Designing a minibinder against TsaE

The target is the tRNA threonylcarbamoyladenosine biosynthesis protein TsaE from Gammaproteobacteria.

Target sequence: MQIEDLIDTHATEALGGALIDAIGTAPAVVWLLGELGSGKTTLVRGALRALGFREAVKSPTYTLVEPYSLPHRSLYHFDLYRLGAGEELEYLGIRDYLSEPEALLFIEWPEQGEGWTPAADLQLELHYHGRGRRARLTPCSPRGEQIVARL

Starting binder sequence: QKKEKRRKRIIKIFERWIIRFYEFLQEVKKRSDNDDRSEEEIEEEEKRNERQIQNFLAIFKNAARRLKRLR

Computed backbone of the complex, before any changes:
């Protein structure tokens, strides 16, 4: 378990980029926990910028998933806040994404899919902390431990 | 009986996604009617809307395929 203080939006985005470097080329599942406005999407934006994506990044509140096909990776940004039933994840193609050798899943509100949400390699909790945020990184698998060790 | 229960669940999920698609289209219209955005912001939003529409179409196709398997 590792704690990071994030003084502003740039720090949150930088953590997203650092995660990309630590993850490397292998697949990973990252759970993003925290209240609305805690910086989950900001962190995903930082990760996508590190992968070369320069356009606006917003949470996929209506489709629940936004695929990003990048030159050397696929990143799947999930927002399960509006998920009605966990079984819906089957229709989003989540098993197909998990089978990809370079797939990277960032899942906001993973608890909404209880029983169906892919198990995390890494859990990242974002909390308000003073004028900034605090991130708590918890490895949930041997893969997650490798990622945290490389940060 | 098992097939009928599965079919009803898939139909219910399909209906929920149709409602989400309708809500998405209403939000797109609302944003286009409230035009205080820059040209760059409009272009980026249109690209995102196109991707979101493709995401909805993929979901509808998956639901349709699963209903066909239960016939």
């Amino acid at each position: 378990m590792q704690i990071e203080d994030l003084i502003d939006t740039h720090a949150t985005e930088a953590l997203g980029g650092a995660l990309i470097d630590a993850i490397g080329t292998a697949p990973a599942v990252v759970w993003l926990l925290g209240e609305l406005g805690s910086g989950k999407t900001t962190l995903v934006r930082g990760a996508l910028r590190a992968l070369g994506f320069r356009e606006a990044v917003k949470s996929p509140t209506y489709t629940l998933v936004e695929p990003y096909s990048l030159p050397h990776r696929s990143l799947y940004h999930f927002d399960l806040y509006r998920l009605g039933a966990g079984e819906e994840l089957e229709y989003l193609g989540i098993r197909d994404y998990l089978s990809e050798p370079e797939a990277l899943l960032f899942i906001e509100w993973p608890e909404q899919g209880e029983g169906w949400t892919p198990a995390a390699d890494l859990q990242l909790e974002l909390h308000y902390h003073g004028r900034g945020r605090r991130a708590r990184l918890t490895p949930c698998s041997p893969r997650g431990e490798q990622i945290v060790a490389r940060l | 009986q098992k097939k009928e229960k599965r079919r009803k669940r898939i139909i219910k999920i399909f209906e929920r996604w149709i409602i989400r698609f309708y809500e998405f289209l209403q939000e797109v219209k609302k944003r286009s009617d409230n035009d205080d955005r820059s040209e760059e912001e409009i272009e980026e939003e249109e690209k995102r809307n196109e991707r979101q529409i493709q995401n909805f179409l993929a979901i509808f196709k998956n639901a349709a395929r699963r209903l066909k398997r239960l016939r």

All structures and binding changes here are computed predictions, and none has been confirmed by measurement.

1. How does R9K+F24R, in the binder's first helix, compare with the starting design, our initial reference? Result: Predicted binding is reduced, and the mutant cannot be placed reliably on the target. In the reference, R9 forms a salt bridge with target E87 and F24 packs against target Y62. Lysine keeps the charge, so replacing the aromatic ring may be the larger disturbance, but the two changes are not separated.

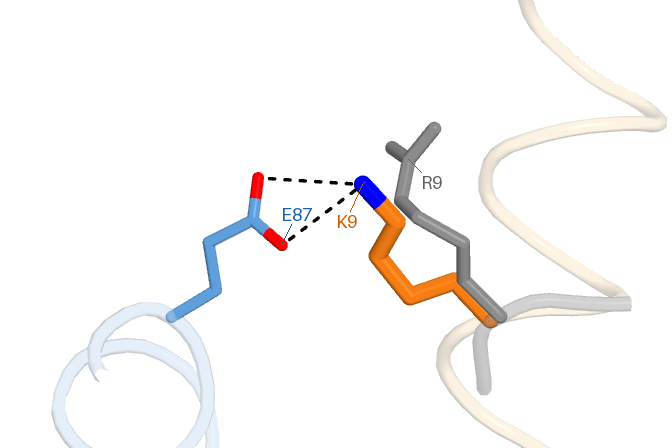
R9K beside target E87, with the old side chain gray, the new one orange and target residues blue. Each close-up shows one of several predicted models, with close polar atoms joined by dashes; the description keeps to bonds found in a majority of the models.

2. What does I13Y+R48K, one change in each helix, do? Result: The mutant is predicted to bind worse, and its position is uncertain. Originally, I13 lies against target E87, E88 and Y91, while R48 hydrogen-bonds to the backbone of target K58 and S59. Tyrosine is bulkier than isoleucine, and lysine offers fewer hydrogen-bond donors than arginine. Either change could be responsible.

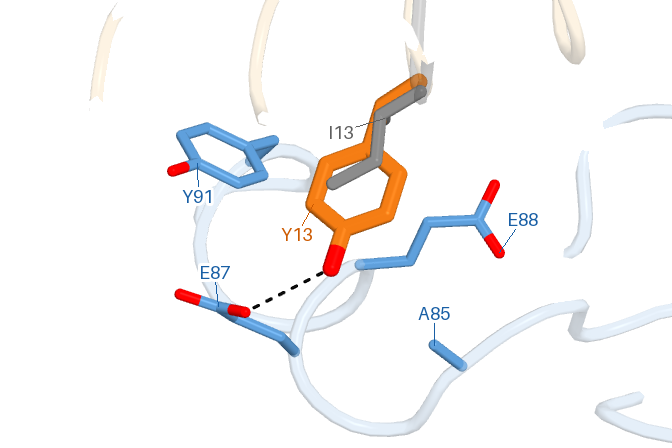
I13Y with target A85, E87, E88 and Y91.

3. What is the effect of I10V+N62Y, in the first and second helices respectively? Result: Predicted binding is essentially unchanged. Both positions still pack against target Y91, although the new tyrosine lacks asparagine's hydrogen bond to that residue's backbone. Binder R66 also loses Y91, and binder K47 loses its salt bridge to target E55. These contacts appear dispensable in this combination.

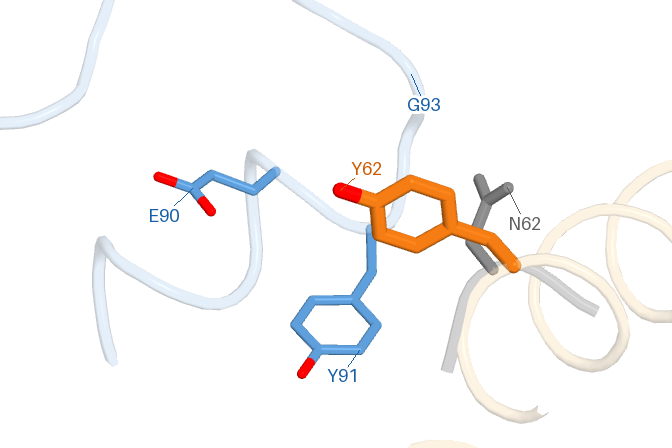
N62Y with target E90, Y91 and G93.

4. How does N62K+R66Y, near the end of the second helix, fare? Result: The calculation shows no clear preference. The lysine trades asparagine's contacts with target Y91 for hydrogen bonds to target Y97 and the backbone of target L92. The tyrosine keeps R66's packing on target Y91 but not on target E90. This part of the interface seems to accept alternative partners.

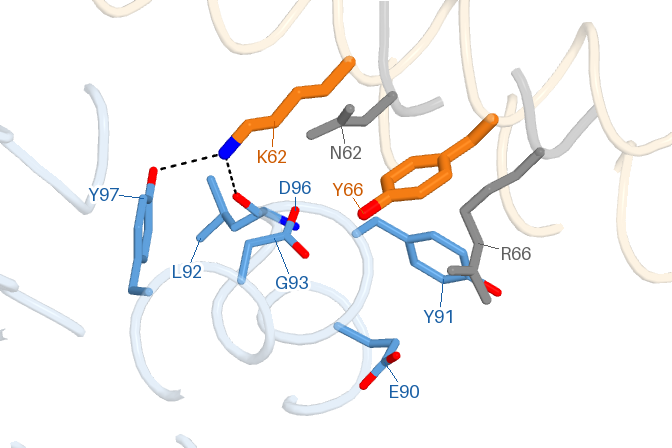
N62K+R66Y with target E90, Y91, L92, D96 and Y97.

5. What follows from E23M+I59L, one change in each helix? Result: The mutant is predicted to bind about as well as the reference. Methionine retains E23's packing against target Y62 but cannot keep its salt bridge to target R82. Leucine, like I59, rests on target L92. Binder E27 leaves target Y62 while binder E45 pairs with target K58, so losses and gains may cancel.

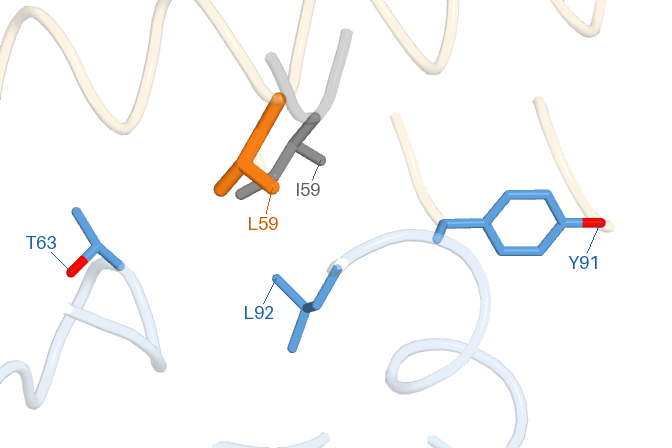
I59L with target T63, Y91 and L92.

6. How does F24T+N62H, in the first and second helices, compare? Result: It is disfavored by the calculation, which finds no dependable arrangement of the complex. The changes remove the F24 ring from target Y62 and replace the asparagine that hydrogen-bonds to target Y91. Position 62 accepts other residues in mutants 3 and 4, whereas both mutants lacking F24 fare worse. That casts suspicion on F24T without isolating it.

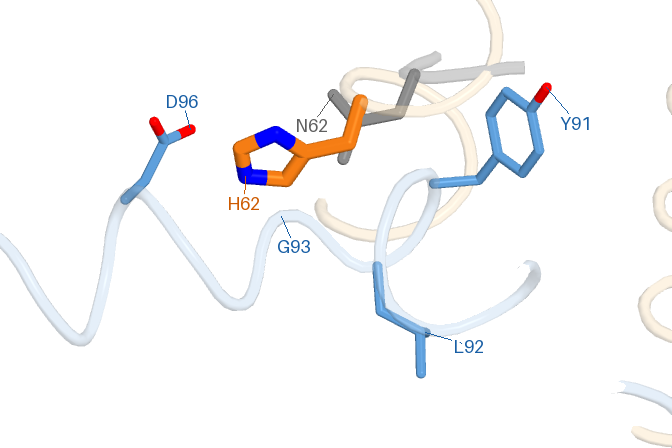
N62H with target Y91, L92, G93 and D96.

7. What happens with F56S alone, in the second helix? Result: Predicted binding stays about the same. F56 packs against target Y62 and T63, whereas the small serine only grazes T63. Other binder contacts shift: W17 leaves target T63, R20 gains target L64, and K47 and R48 lose polar contacts. The contacts do not explain this tolerance, but the ring seems unnecessary in this reference.

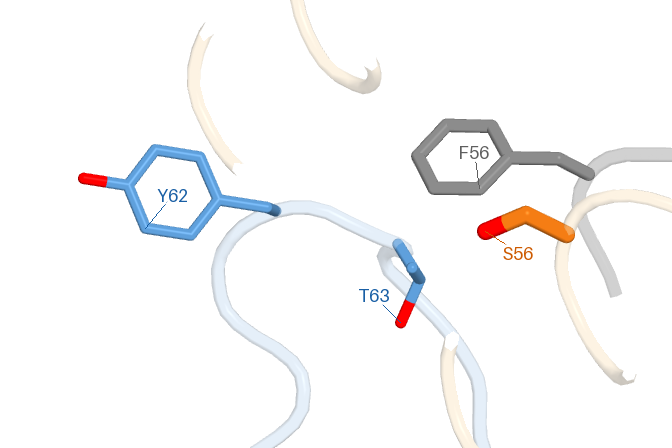
F56S with target Y62 and T63.

8. What does I13W+F56W, a tryptophan in each helix, do? Result: The mutant is neither favored nor disfavored by the calculation. W13 keeps isoleucine's packing against target E88 and Y91 but loses E87, and W56 covers target Y62 and T63 as phenylalanine does. Both large rings fit, which weakens bulk at position 13 as an explanation for mutant 2.

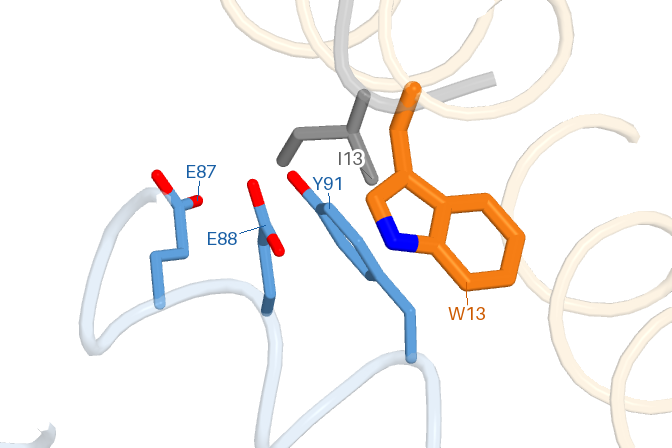
I13W with target E87, E88 and Y91.

9. What is the effect of R20E, in the first helix? Result: The mutant is predicted to bind more weakly, with no trustworthy placement on the target. R20 forms a salt bridge with target E88 and a hydrogen bond to the backbone of target R82. Glutamate can supply neither and probably repels E88. This single change suggests that the site suits a positive hydrogen-bond donor.

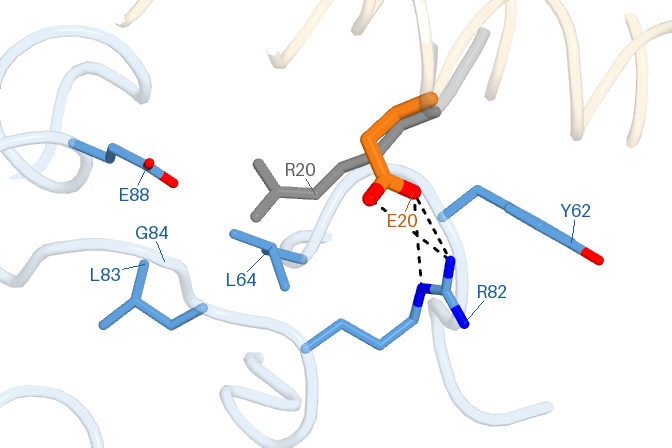
R20E with target L64, R82 and E88.

10. How does A58K+I59V, at adjacent positions in the second helix, fare? Result: Predicted binding is greatly improved, and this mutant becomes the reference. A58 has no consistent contact, but the longer lysine reaches target L92. Valine keeps isoleucine's contact with target L92 and adds Y91. Binder W17 gains a hydrogen bond to target E88, while binder K47 and R51 lose their salt bridges to target E55. A closer fit around target Y91 and L92 may explain the gain, though neither change can be credited alone.

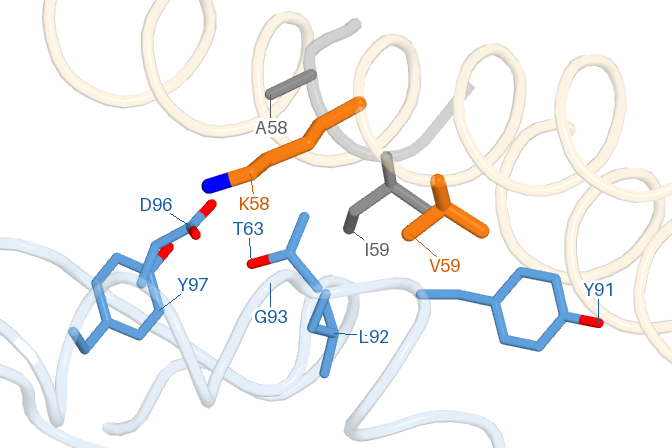
A58K+I59V with target Y91, L92 and D96.

11. What follows from N55V, in the second helix? Result: The mutant is predicted to bind much more tightly and is the new reference. Asparagine touches target T63 and hydrogen-bonds to the backbone of target V65. Valine gives up that bond and packs against target T63, V65 and P67, and binder K47 regains its bridge to target E55. This largely nonpolar patch probably suits a compact hydrophobic side chain better than an amide, which is costly to remove from water.

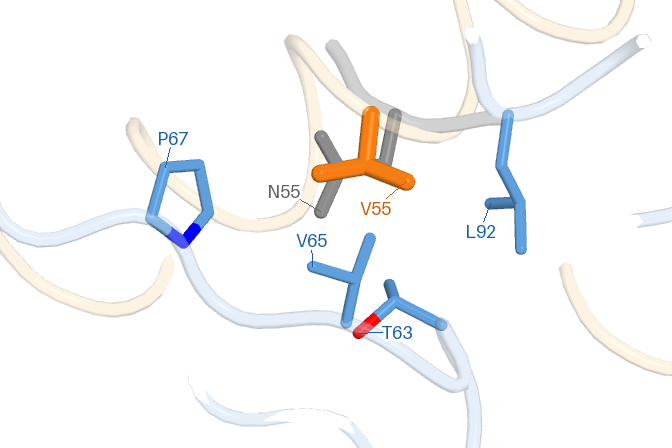
N55V with target T63, V65 and P67.

12. What happens with R48K+F56Y, both in the second helix? Result: It is strongly disfavored by the calculation. R48 now packs against target K58 and E66 and forms a salt bridge with E66; lysine retains only the bridge. Tyrosine keeps F56's contact with target T63 but loses Y62, and binder K47 loses its bridge. R48K also appears in mutant 2, and position 56 tolerates earlier changes, so losing arginine is the likelier cause, though an unproven one.

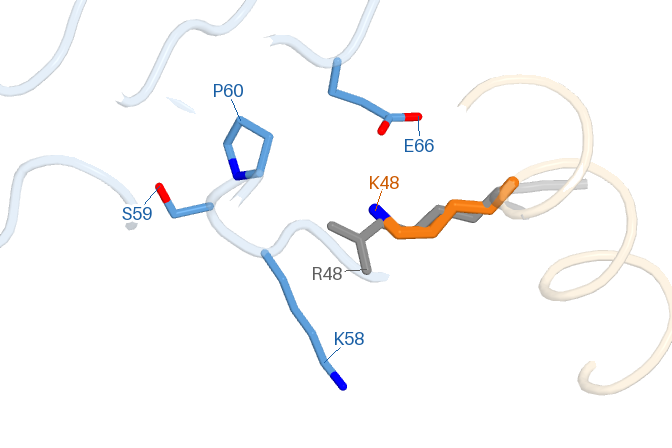
R48K with target K58, S59, P60 and E66.

13. How does W17F, in the first helix, compare? Result: Predicted binding is about unchanged. Tryptophan packs against target T63, L64 and L92 and hydrogen-bonds to target E88. Phenylalanine loses T63 and the hydrogen bond but packs against L64, E88 and L92, while binder K58 slips off L92. An aromatic ring over the two leucines seems sufficient.

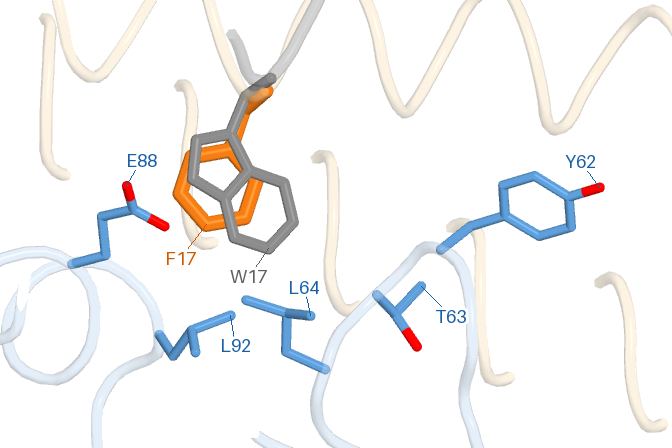
W17F with target T63, L64, E88 and L92.

14. What does Q52L+A63I, in the second helix, do? Result: The mutant is predicted to bind better and replaces the reference. Q52 packs against target T63, and leucine extends this contact to target E66. Isoleucine sits against target Y91 as alanine does, with more nonpolar surface to offer. Binder K58 loses target L92. Added hydrophobic packing is a plausible reason for the gain, but each change's share is unknown.

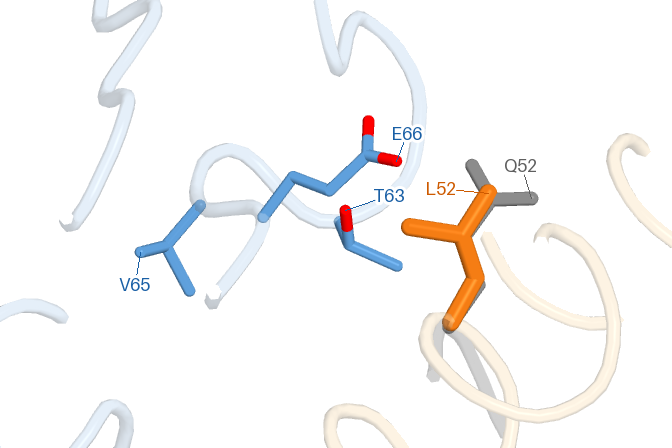
Q52L with target T63, V65 and E66.

15. What is the effect of V55N, restoring the starting residue in the second helix? Result: Predicted binding is sharply reduced. Asparagine still touches target T63 and P67 but exchanges valine's packing against target V65 for a backbone hydrogen bond. Binder K47 loses its bridge to target E55, while binder E45 gains one to target K58. Together with mutant 11, this shows a preference for valine in both backgrounds, probably for its nonpolar fit.

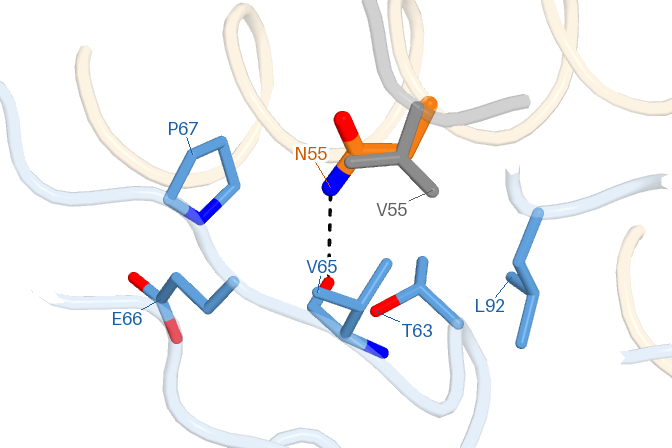
V55N with target T63, V65 and P67.

16. How does E45D, in the second helix, fare? Result: The calculation rates it about level with the reference. Neither acidic side chain holds a lasting contact with the target, so shortening it probably matters little. Binder R48 comes close to the like-charged target K58 without an evident penalty.

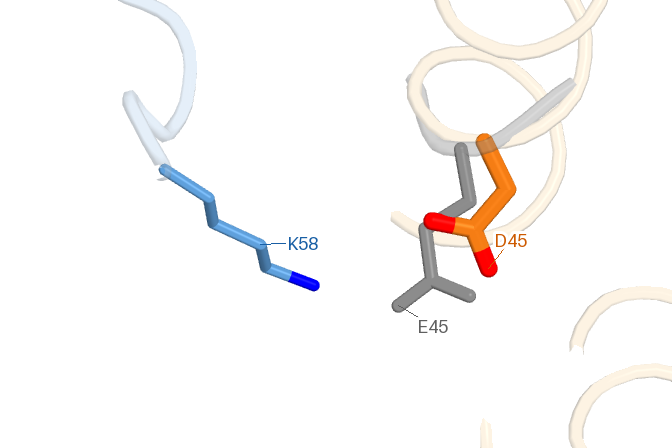
E45D with target K58.

17. What follows from R9F+F56E, one change in each helix? Result: The mutant is predicted to bind worse. Phenylalanine loses R9's salt bridge to target E87 and only brushes target A85 and E87. Binder R6 takes over the bridge, and binder I13 loses E87. Glutamate keeps F56's contact with target T63 but not Y62. Since serine also loses Y62 without harm in mutant 7, the added negative charge or the loss of R9 may matter more.

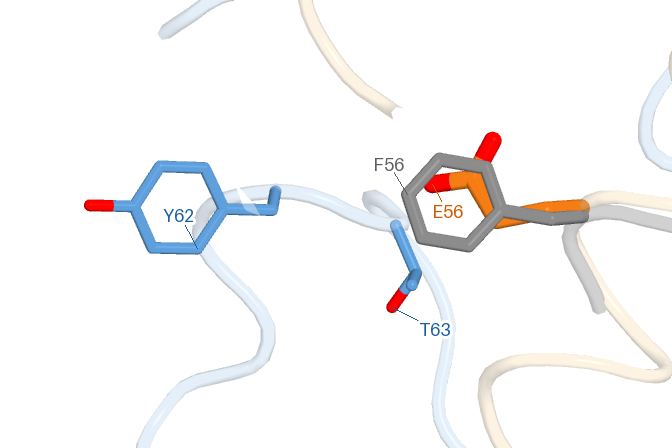
F56E with target Y62 and T63.

The best design is mutant 14, which carries Q52L+N55V+A58K+I59V+A63I. It is predicted to bind far better than the start, with a confidently modelled interface in which binder K58 forms a salt bridge with target D96.

Final binder sequence: QKKEKRRKRIIKIFERWIIRFYEFLQEVKKRSDNDDRSEEEIEEEEKRNERLIQVFLKVFKNIARRLKRLR

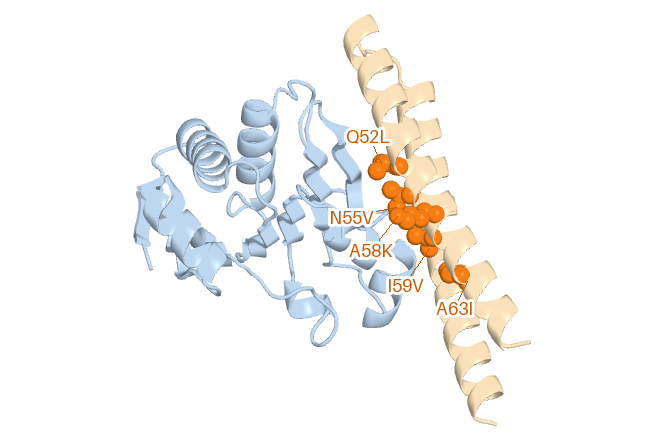
The final complex, with the target pale blue, the binder pale orange and the side chains that differ from the start as orange spheres.

The predictions favor nonpolar packing along the binder's second helix. The clearest preference is for valine over asparagine at position 55, against target T63, V65 and P67. Binder K58 with V59, near target Y91, L92 and D96, and binder L52 with I63, against target T63, E66 and Y91, are favored as pairs. In the first helix, either tryptophan or phenylalanine at position 17 covers target L64 and L92.

Around this packing, the predictions favor keeping binder R20 opposite target E88. Less certainly, they favor binder F24 against target Y62, R48 beside target E66 and R9 beside target E87. They argue against glutamate at position 20, asparagine at 55 and, in the combinations tried, lysine at 48, polar residues at 24, and tyrosine or glutamate at 56. Binder positions 10, 23, 45, 62 and 66 each tolerate some substitution, and a hydrogen bond is not always worth more than the packing that could replace it.